Designing a nanobody against a Uliginosibacterium response regulator

The target was a response regulator transcription factor from Uliginosibacterium, possibly just one domain of it: MGKRILIVDDDSKIASSIEFLLRREGHDVEVVTSASDAIECVEEFWPALAFVATHLPDRDGYELCAALRAIPTEAPPHLVLVSPAVDDAVKARGSAAGADDFVQYPLVTLELLARVRPILEK

The starting binder was a nanobody, numbered here sequentially along its chain: EVQLVESGGGLVQAGGSLRLSCAASGSIIDVISVGWYRQAPGKQRVVVASIFGDDIINYSNSVKGRFTISRDNAKNTVYLQMNSLKPEDTAVYYCWLEYLDESLYWGQGTQVTVSS

The predicted pose of the binder on its target:
Amino acid sequence: MGKRILIVDDDSKIASSIEFLLRREGHDVEVVTSASDAIECVEEFWPALAFVATHLPDRDGYELCAALRAIPTEAPPHLVLVSPAVDDAVKARGSAAGADDFVQYPLVTLELLARVRPILEK
Amino acid sequence: EVQLVESGGGLVQAGGSLRLSCAASGSIIDVISVGWYRQAPGKQRVVVASIFGDDIINYSNSVKGRFTISRDNAKNTVYLQMNSLKPEDTAVYYCWLEYLDESLYWGQGTQVTVSS
């Protein structure tokens, strides 16, 4: 039984690798490339887990996290910010915006999968 | 079980070049990803380059344009060409392989030292 996973990232190289492994595990994955597309997508596709790139073409990913957190729900998604650097400033800003976790890219893909499996199994 | 042996490190002056090799004891044709990370003393590991699948290549911003990852499936070997080396590239460099059965293998590392 798969979970709904949203990937918000306009760098298709990162999105493609994460999407491949998550689909292989039987999850339902939607990929969008902008914050506005993400907001439209969640109206019909409410995710259990969302990966949000910090740099998006129309808004920064922190603003998107805050917008997703502002939507009333009984099932808040696990929000993971994806960034080329994960320092104290990124963590502080992301946490304030409602992110639950942080991932630096490029990455070792199986290590990411091991981190998110427990979240998806709930 | 697959074993990985890195080689090609050494001491080089800033602006110089090195080519690292990572020889695998088994076939690399069916890996889902290969890559290189580096770790300097007292610092966290940084992934510098990866190939996912056949053609998805990623570099960290600090090495983009200077480093090139490649592989030779016939030799079961992964390469990292490092050009325009800087003192901040000084680290132990490790390769890894990921297989579809979720096996993950690491090498023992090769030291790269870039003097100013």

The site combined helical target residues, including K13, F20, R24 and T109 to E111, with the loop from Y105 to V108. The binder's CDR2 lay against K13, S17 and F20, its CDR3 covered V108 to L110, and its framework R45 formed a salt bridge with target E111. All structures and binding effects described here were predicted by computer, not measured in a laboratory. Each variant was made from the best design so far, the incumbent, and compared with it.

The first variant changed I to L at position 56 and E to R at position 102, and was expected to be a much weaker binder. In CDR2, I56 had rested against target K13, while in CDR3, E102 had formed a salt bridge with target R117. The variant could not be placed reliably. Facing one arginine with another was a plausible cause, though the changes were not separated.

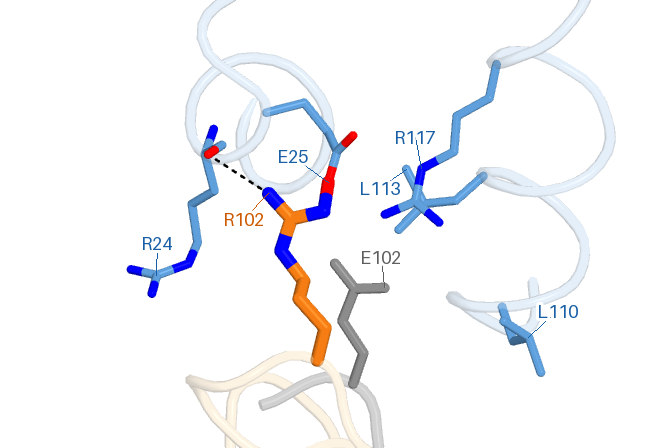
E to R at position 102 near target E25, L110 and R117, with the old side chain gray, the new one orange and target residues blue. Dashes in these pictures mark polar contacts in a single prediction; the text follows the consensus of the predictions, so the two can differ.

Changing S to D at position 50 and E to Q at position 102 also gave a far weaker predicted binder, with no dependable placement. S50 in CDR2 had only grazed target P106. Aspartate put a charge by that nonpolar ring and glutamine removed the charge that paired with R117, so either could have hurt.

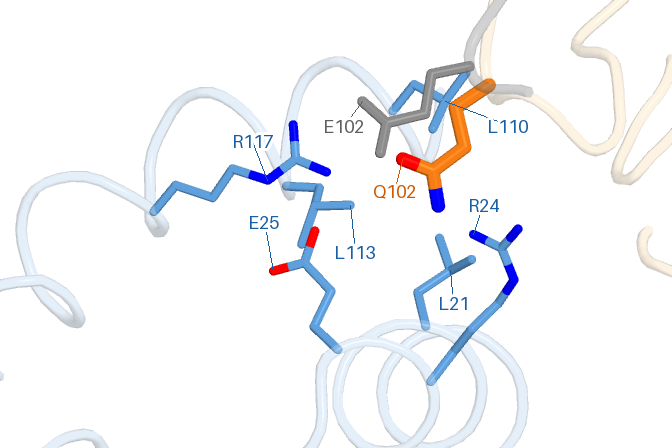
E to Q at position 102, overlaid on the incumbent's pose, near target L110 and R117.

With I to M at position 32 and L to Y at position 104, much weaker binding was expected. I32 in CDR1 had brushed target L21 and L110, and L104 in CDR3 had leaned on target V108. Tyrosine may have been too bulky there, but the uncertain complex could not settle which change mattered.

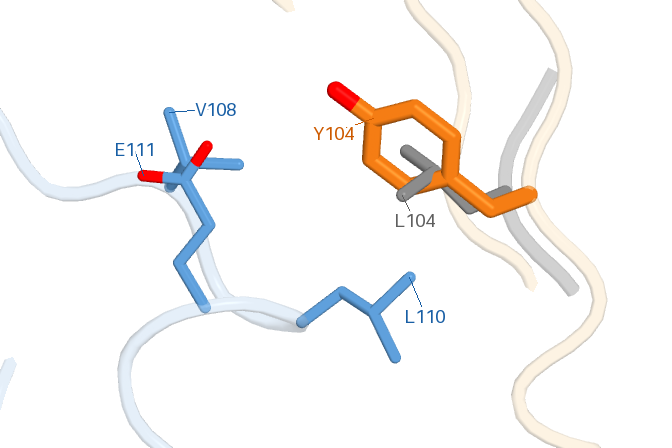
L to Y at position 104 beside target V108, L110 and E111.

A variant with I to V at position 32 and L to I at position 100 was predicted to bind far more weakly. L100 in CDR3 had touched target F20 and R24, its backbone hydrogen-bonding to R24. Both changes stayed hydrophobic, yet no trustworthy arrangement emerged, suggesting that shape mattered too.

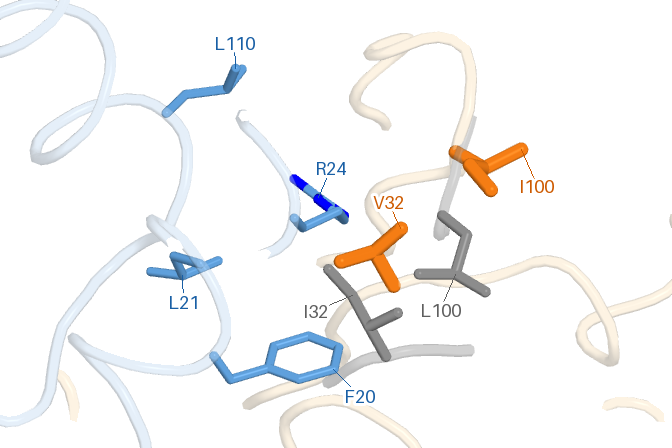
I to V at position 32 and L to I at position 100 near target F20, L21 and R24.

Pairing I to V at position 32 with L to F at position 100 likewise produced a much weaker expected binder, again without a clear placement. A ring might have crowded target F20 and R24, but the valine shared with the previous variant could equally have explained both results.

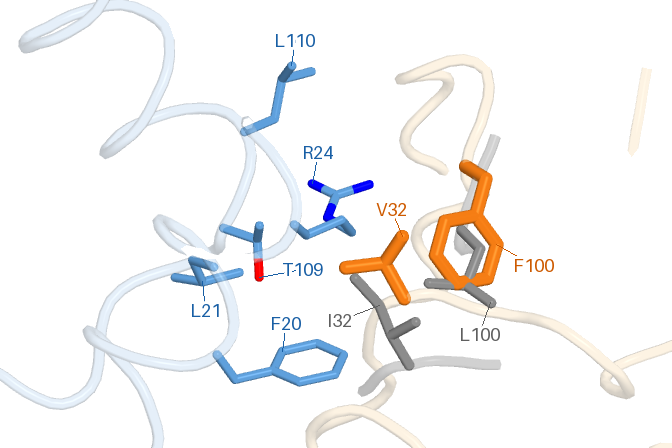
I to V at position 32 and L to F at position 100 near target F20, R24 and L110.

L to I at position 104, alone, was expected to make a far weaker binder. The complex became uncertain although the side chain kept its size. Moving the branch nearer the backbone may have spoiled the fit against target V108 or disturbed CDR3.

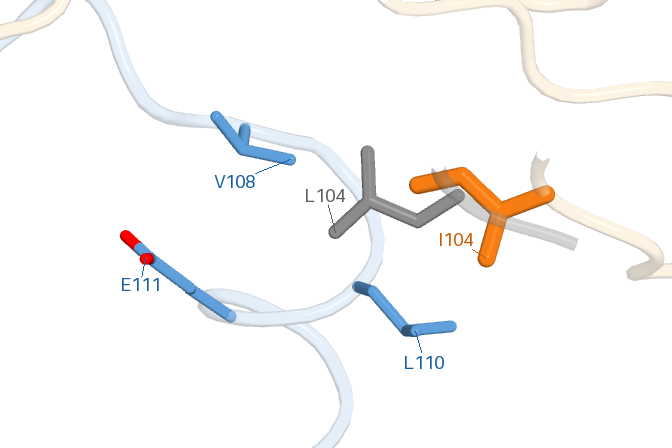
L to I at position 104 next to target V108 and L110.

I to M at position 56 left predicted binding about the same. The longer, flexible methionine kept the contact with target K13 and also reached S16 and S17. Touching those small polar residues apparently added little, and the incumbent stayed.

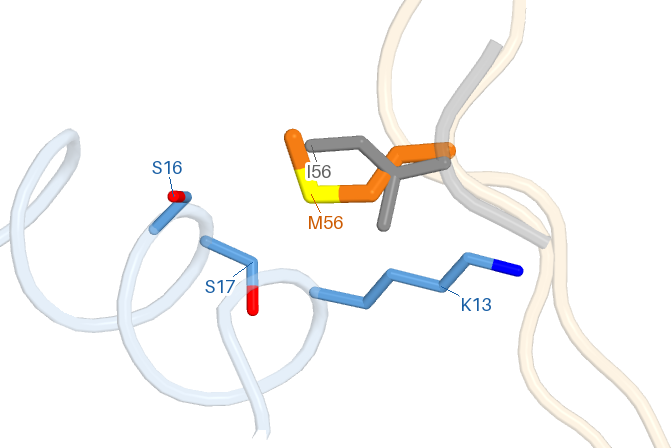
I to M at position 56 with target K13, S16 and S17.

The variant with S to N at position 33 was expected to be a stronger binder. Serine at this CDR1 position had made no lasting contact, whereas the longer asparagine hydrogen-bonded to target T109. Binder E102 also gained a salt bridge with target R24, while binder L100 stopped resting against that arginine. The added polar pairings probably helped, and this variant became the incumbent.

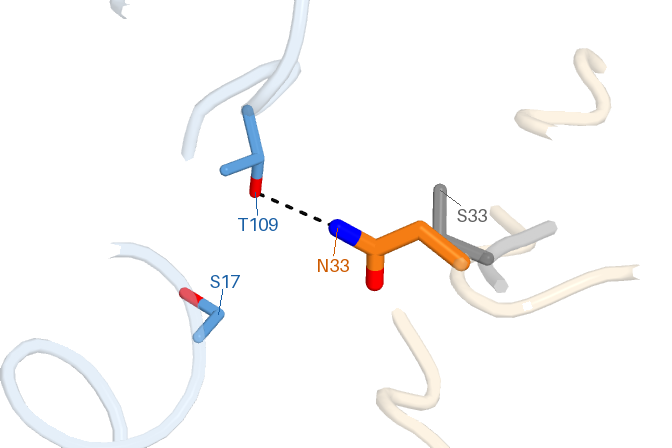
S to N at position 33 near target S17 and T109.

Next came I to S at position 32, a much weaker binder by prediction. The incumbent's isoleucine lay against target F20, and a small polar serine would cover that ring poorly. This may be why the variant found no convincing position.

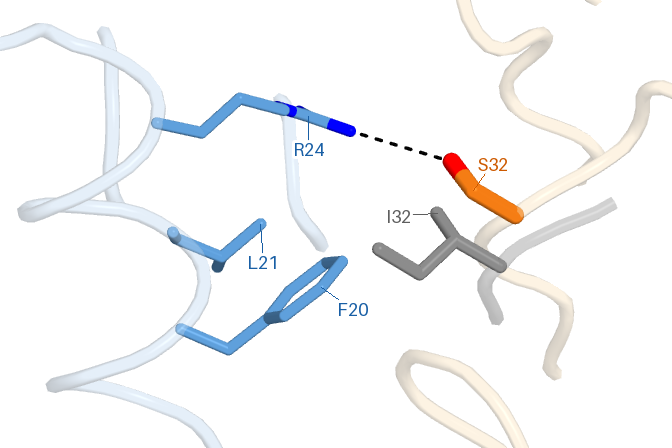
I to S at position 32 facing target F20, L21 and R24.

I to V at position 56 yielded a stronger expected binder. The shorter side chain gave up its contact with target K13 and only skimmed S16, and binder N33 lost its hydrogen bond to target T109. The contacts did not explain the gain. The new incumbent carried N33 and V56.

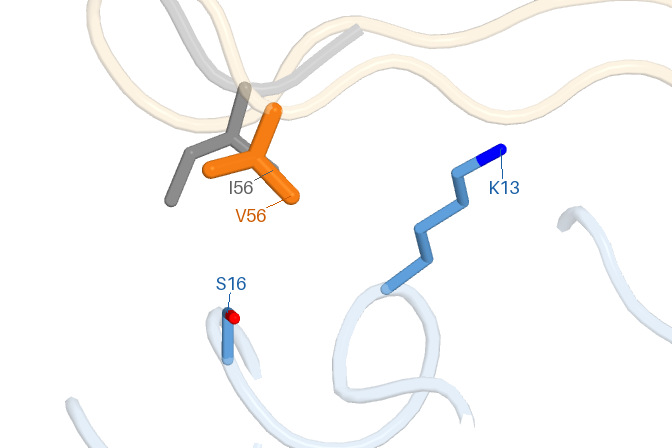
I to V at position 56 near target K13 and S16.

Combining I to D at position 57 with Y to S at position 59 was expected to give a far weaker binder. These CDR2 residues had only lightly touched target K13 and P106, respectively. No reliable complex resulted, perhaps because replacing large side chains with small polar ones unsettled the nanobody itself.

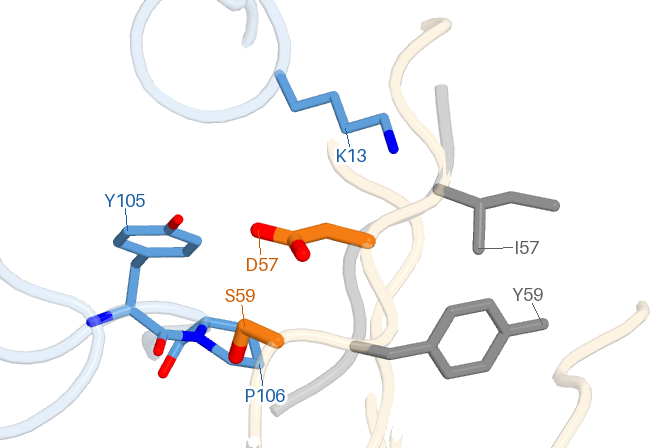
I to D at position 57 and Y to S at position 59, overlaid on the incumbent's pose, near target K13 and P106.

For I to L at position 32, predicted binding was essentially unchanged. Isoleucine in this incumbent touched target L21, while leucine reached both F20 and L21, and the hydrogen bond from binder N33 to target T109 returned. Leucine seemed to suit this hydrophobic patch, but the incumbent was kept.

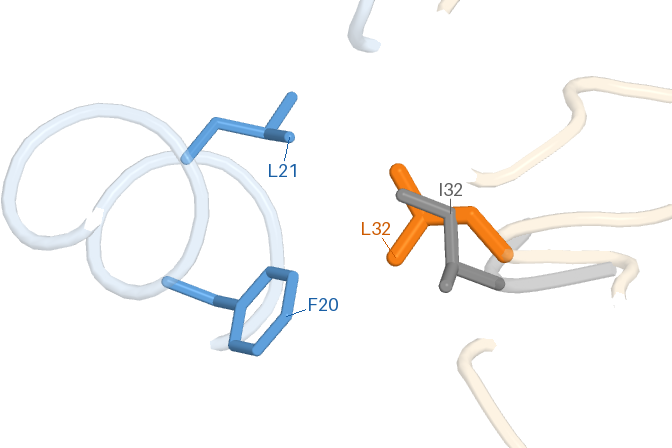
I to L at position 32 against target F20 and L21.

S to G at position 103 made for a much weaker expected binder. The serine had scarcely met target L110, so lost contact hardly explained why the placement became doubtful. Glycine's extra backbone freedom may have loosened CDR3.

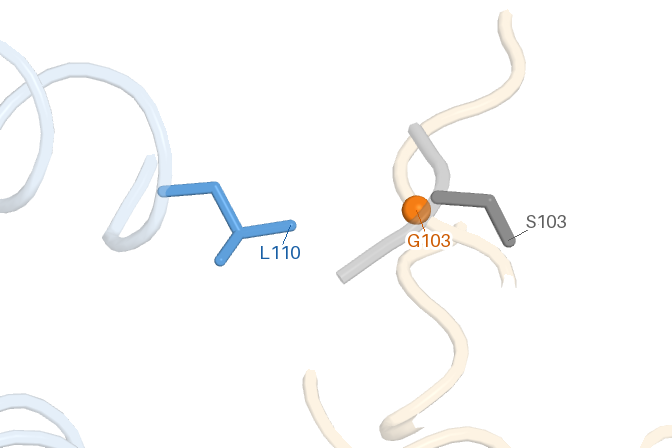
S to G at position 103, overlaid on the incumbent's pose, near target L110.

After F to H at position 52, the binder was expected to be far weaker. The CDR2 phenylalanine had lain across target S16, S17 and F20. Histidine is smaller and more polar, probably a poorer partner for F20, and the variant had no well-defined position.

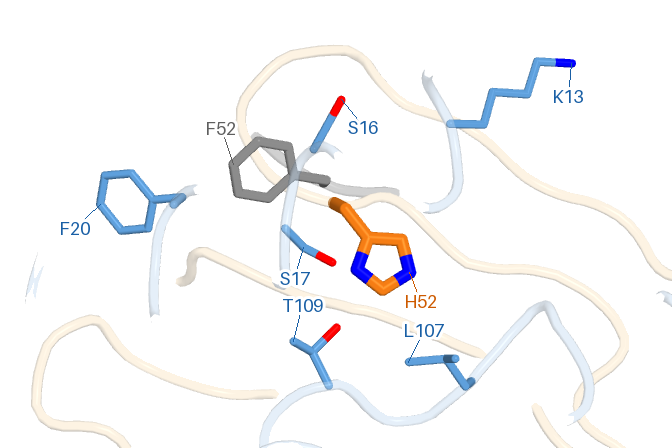
F to H at position 52, overlaid on the incumbent's pose, by target S16, S17 and F20.

E to R at position 102, now by itself, gave a much weaker predicted binder. Glutamate had touched target L110 and paired with R117, despite sitting near the like-charged E25. The reversal left the complex unresolved, suggesting that attraction to R117 outweighed repulsion from E25.

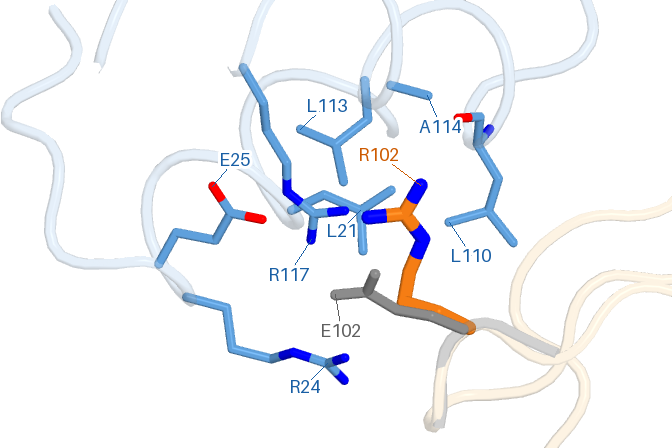
E to R at position 102, overlaid on the incumbent's pose, near target E25, L110 and R117.

W to I at position 96 together with E to F at position 98 was expected to produce a far weaker binder. Both original CDR3 residues had contacted target V108, and E98 had hydrogen-bonded to the backbone of T109 and L110. A phenylalanine side chain cannot make those bonds, and isoleucine covers less than tryptophan. Either loss could account for the unreliable complex.

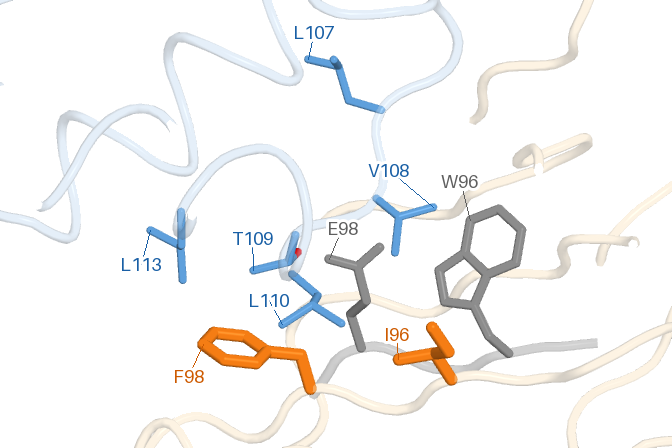
W to I at position 96 and E to F at position 98 along target V108, T109 and L110.

N to W at position 58 resulted in a much weaker expected binder. The CDR2 asparagine had sat against target K13. With no credible placement for the variant, the cause was unclear, though the double ring may have been too large.

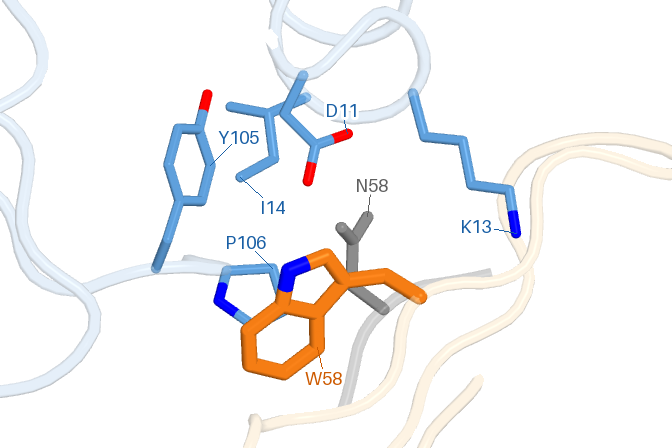
N to W at position 58 among target K13, I14, Y105 and P106.

A variant carrying I to L at position 32 and N to F at position 58 was expected to be a stronger binder. Where asparagine had touched only target K13, phenylalanine also met I14, Y105 and P106, a largely nonpolar surface suited to a ring. L32 again covered F20 and L21. Binder N33 gained a hydrogen bond to the target L107 backbone and contact with T109, binder F52 traded S16 for L21, and binder W106 left E111. Since L32 alone had made little difference, F58 probably drove the gain. Both changes entered the incumbent.

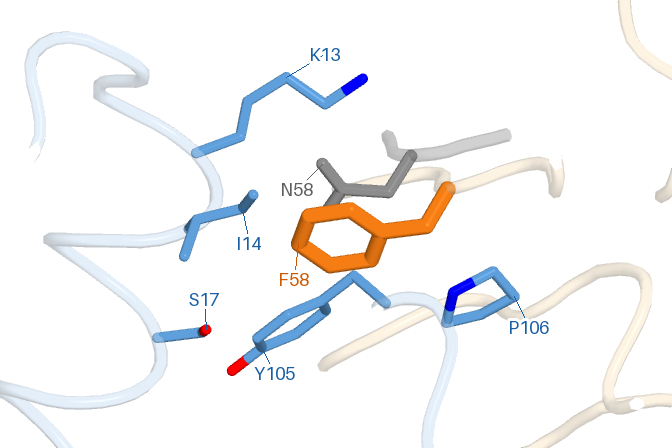
N to F at position 58 with target K13, I14, Y105 and P106.

E to D at position 102 was expected to bind about as well as the incumbent, which was retained. Aspartate kept the L110 contact and the salt bridge with target R117, and was no longer close to E25. Charge seemed to matter more here than length.

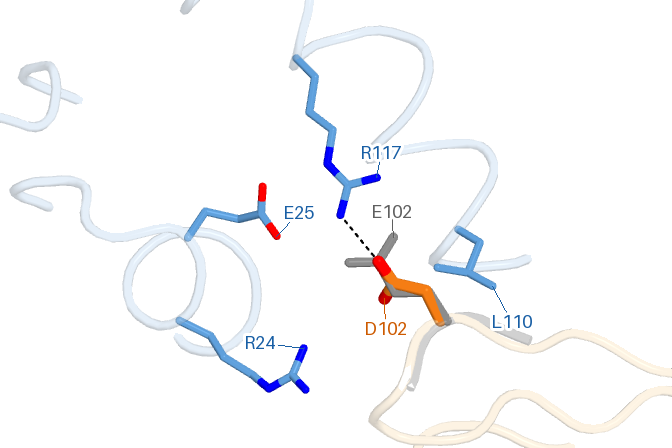
E to D at position 102 near target E25, L110 and R117.

The best design carried L32, N33, V56 and F58, had a confidently modelled interface, and was expected to be a much stronger binder than the start: EVQLVESGGGLVQAGGSLRLSCAASGSIIDVLNVGWYRQAPGKQRVVVASIFGDDVIFYSNSVKGRFTISRDNAKNTVYLQMNSLKPEDTAVYYCWLEYLDESLYWGQGTQVTVSS

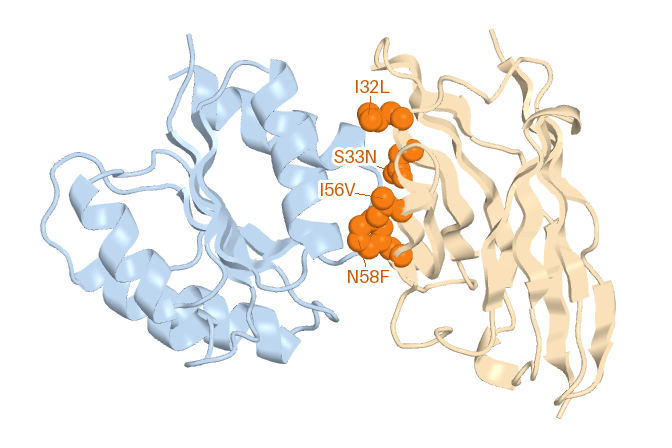
The whole final complex, with the target pale blue, the binder pale orange and side chains that differ from the start as orange spheres.

For this target, the predictions favored hydrophobic side chains of the right shape: leucine or isoleucine at binder position 32 and phenylalanine at 52 over target F20 and L21, phenylalanine at 58 against I14, Y105 and P106, and valine at 56 beside K13. Binder W96, L104 and W106 covered target V108. Polar contacts came from binder N33 and E98, which hydrogen-bonded to the target backbone between L107 and L110, from binder R45 opposite E111, and from an acid at 102 opposite R117. The predictions argued against more polar residues at 32 or 52, tryptophan at 58, arginine at 102, glycine at 103 and isoleucine at 104.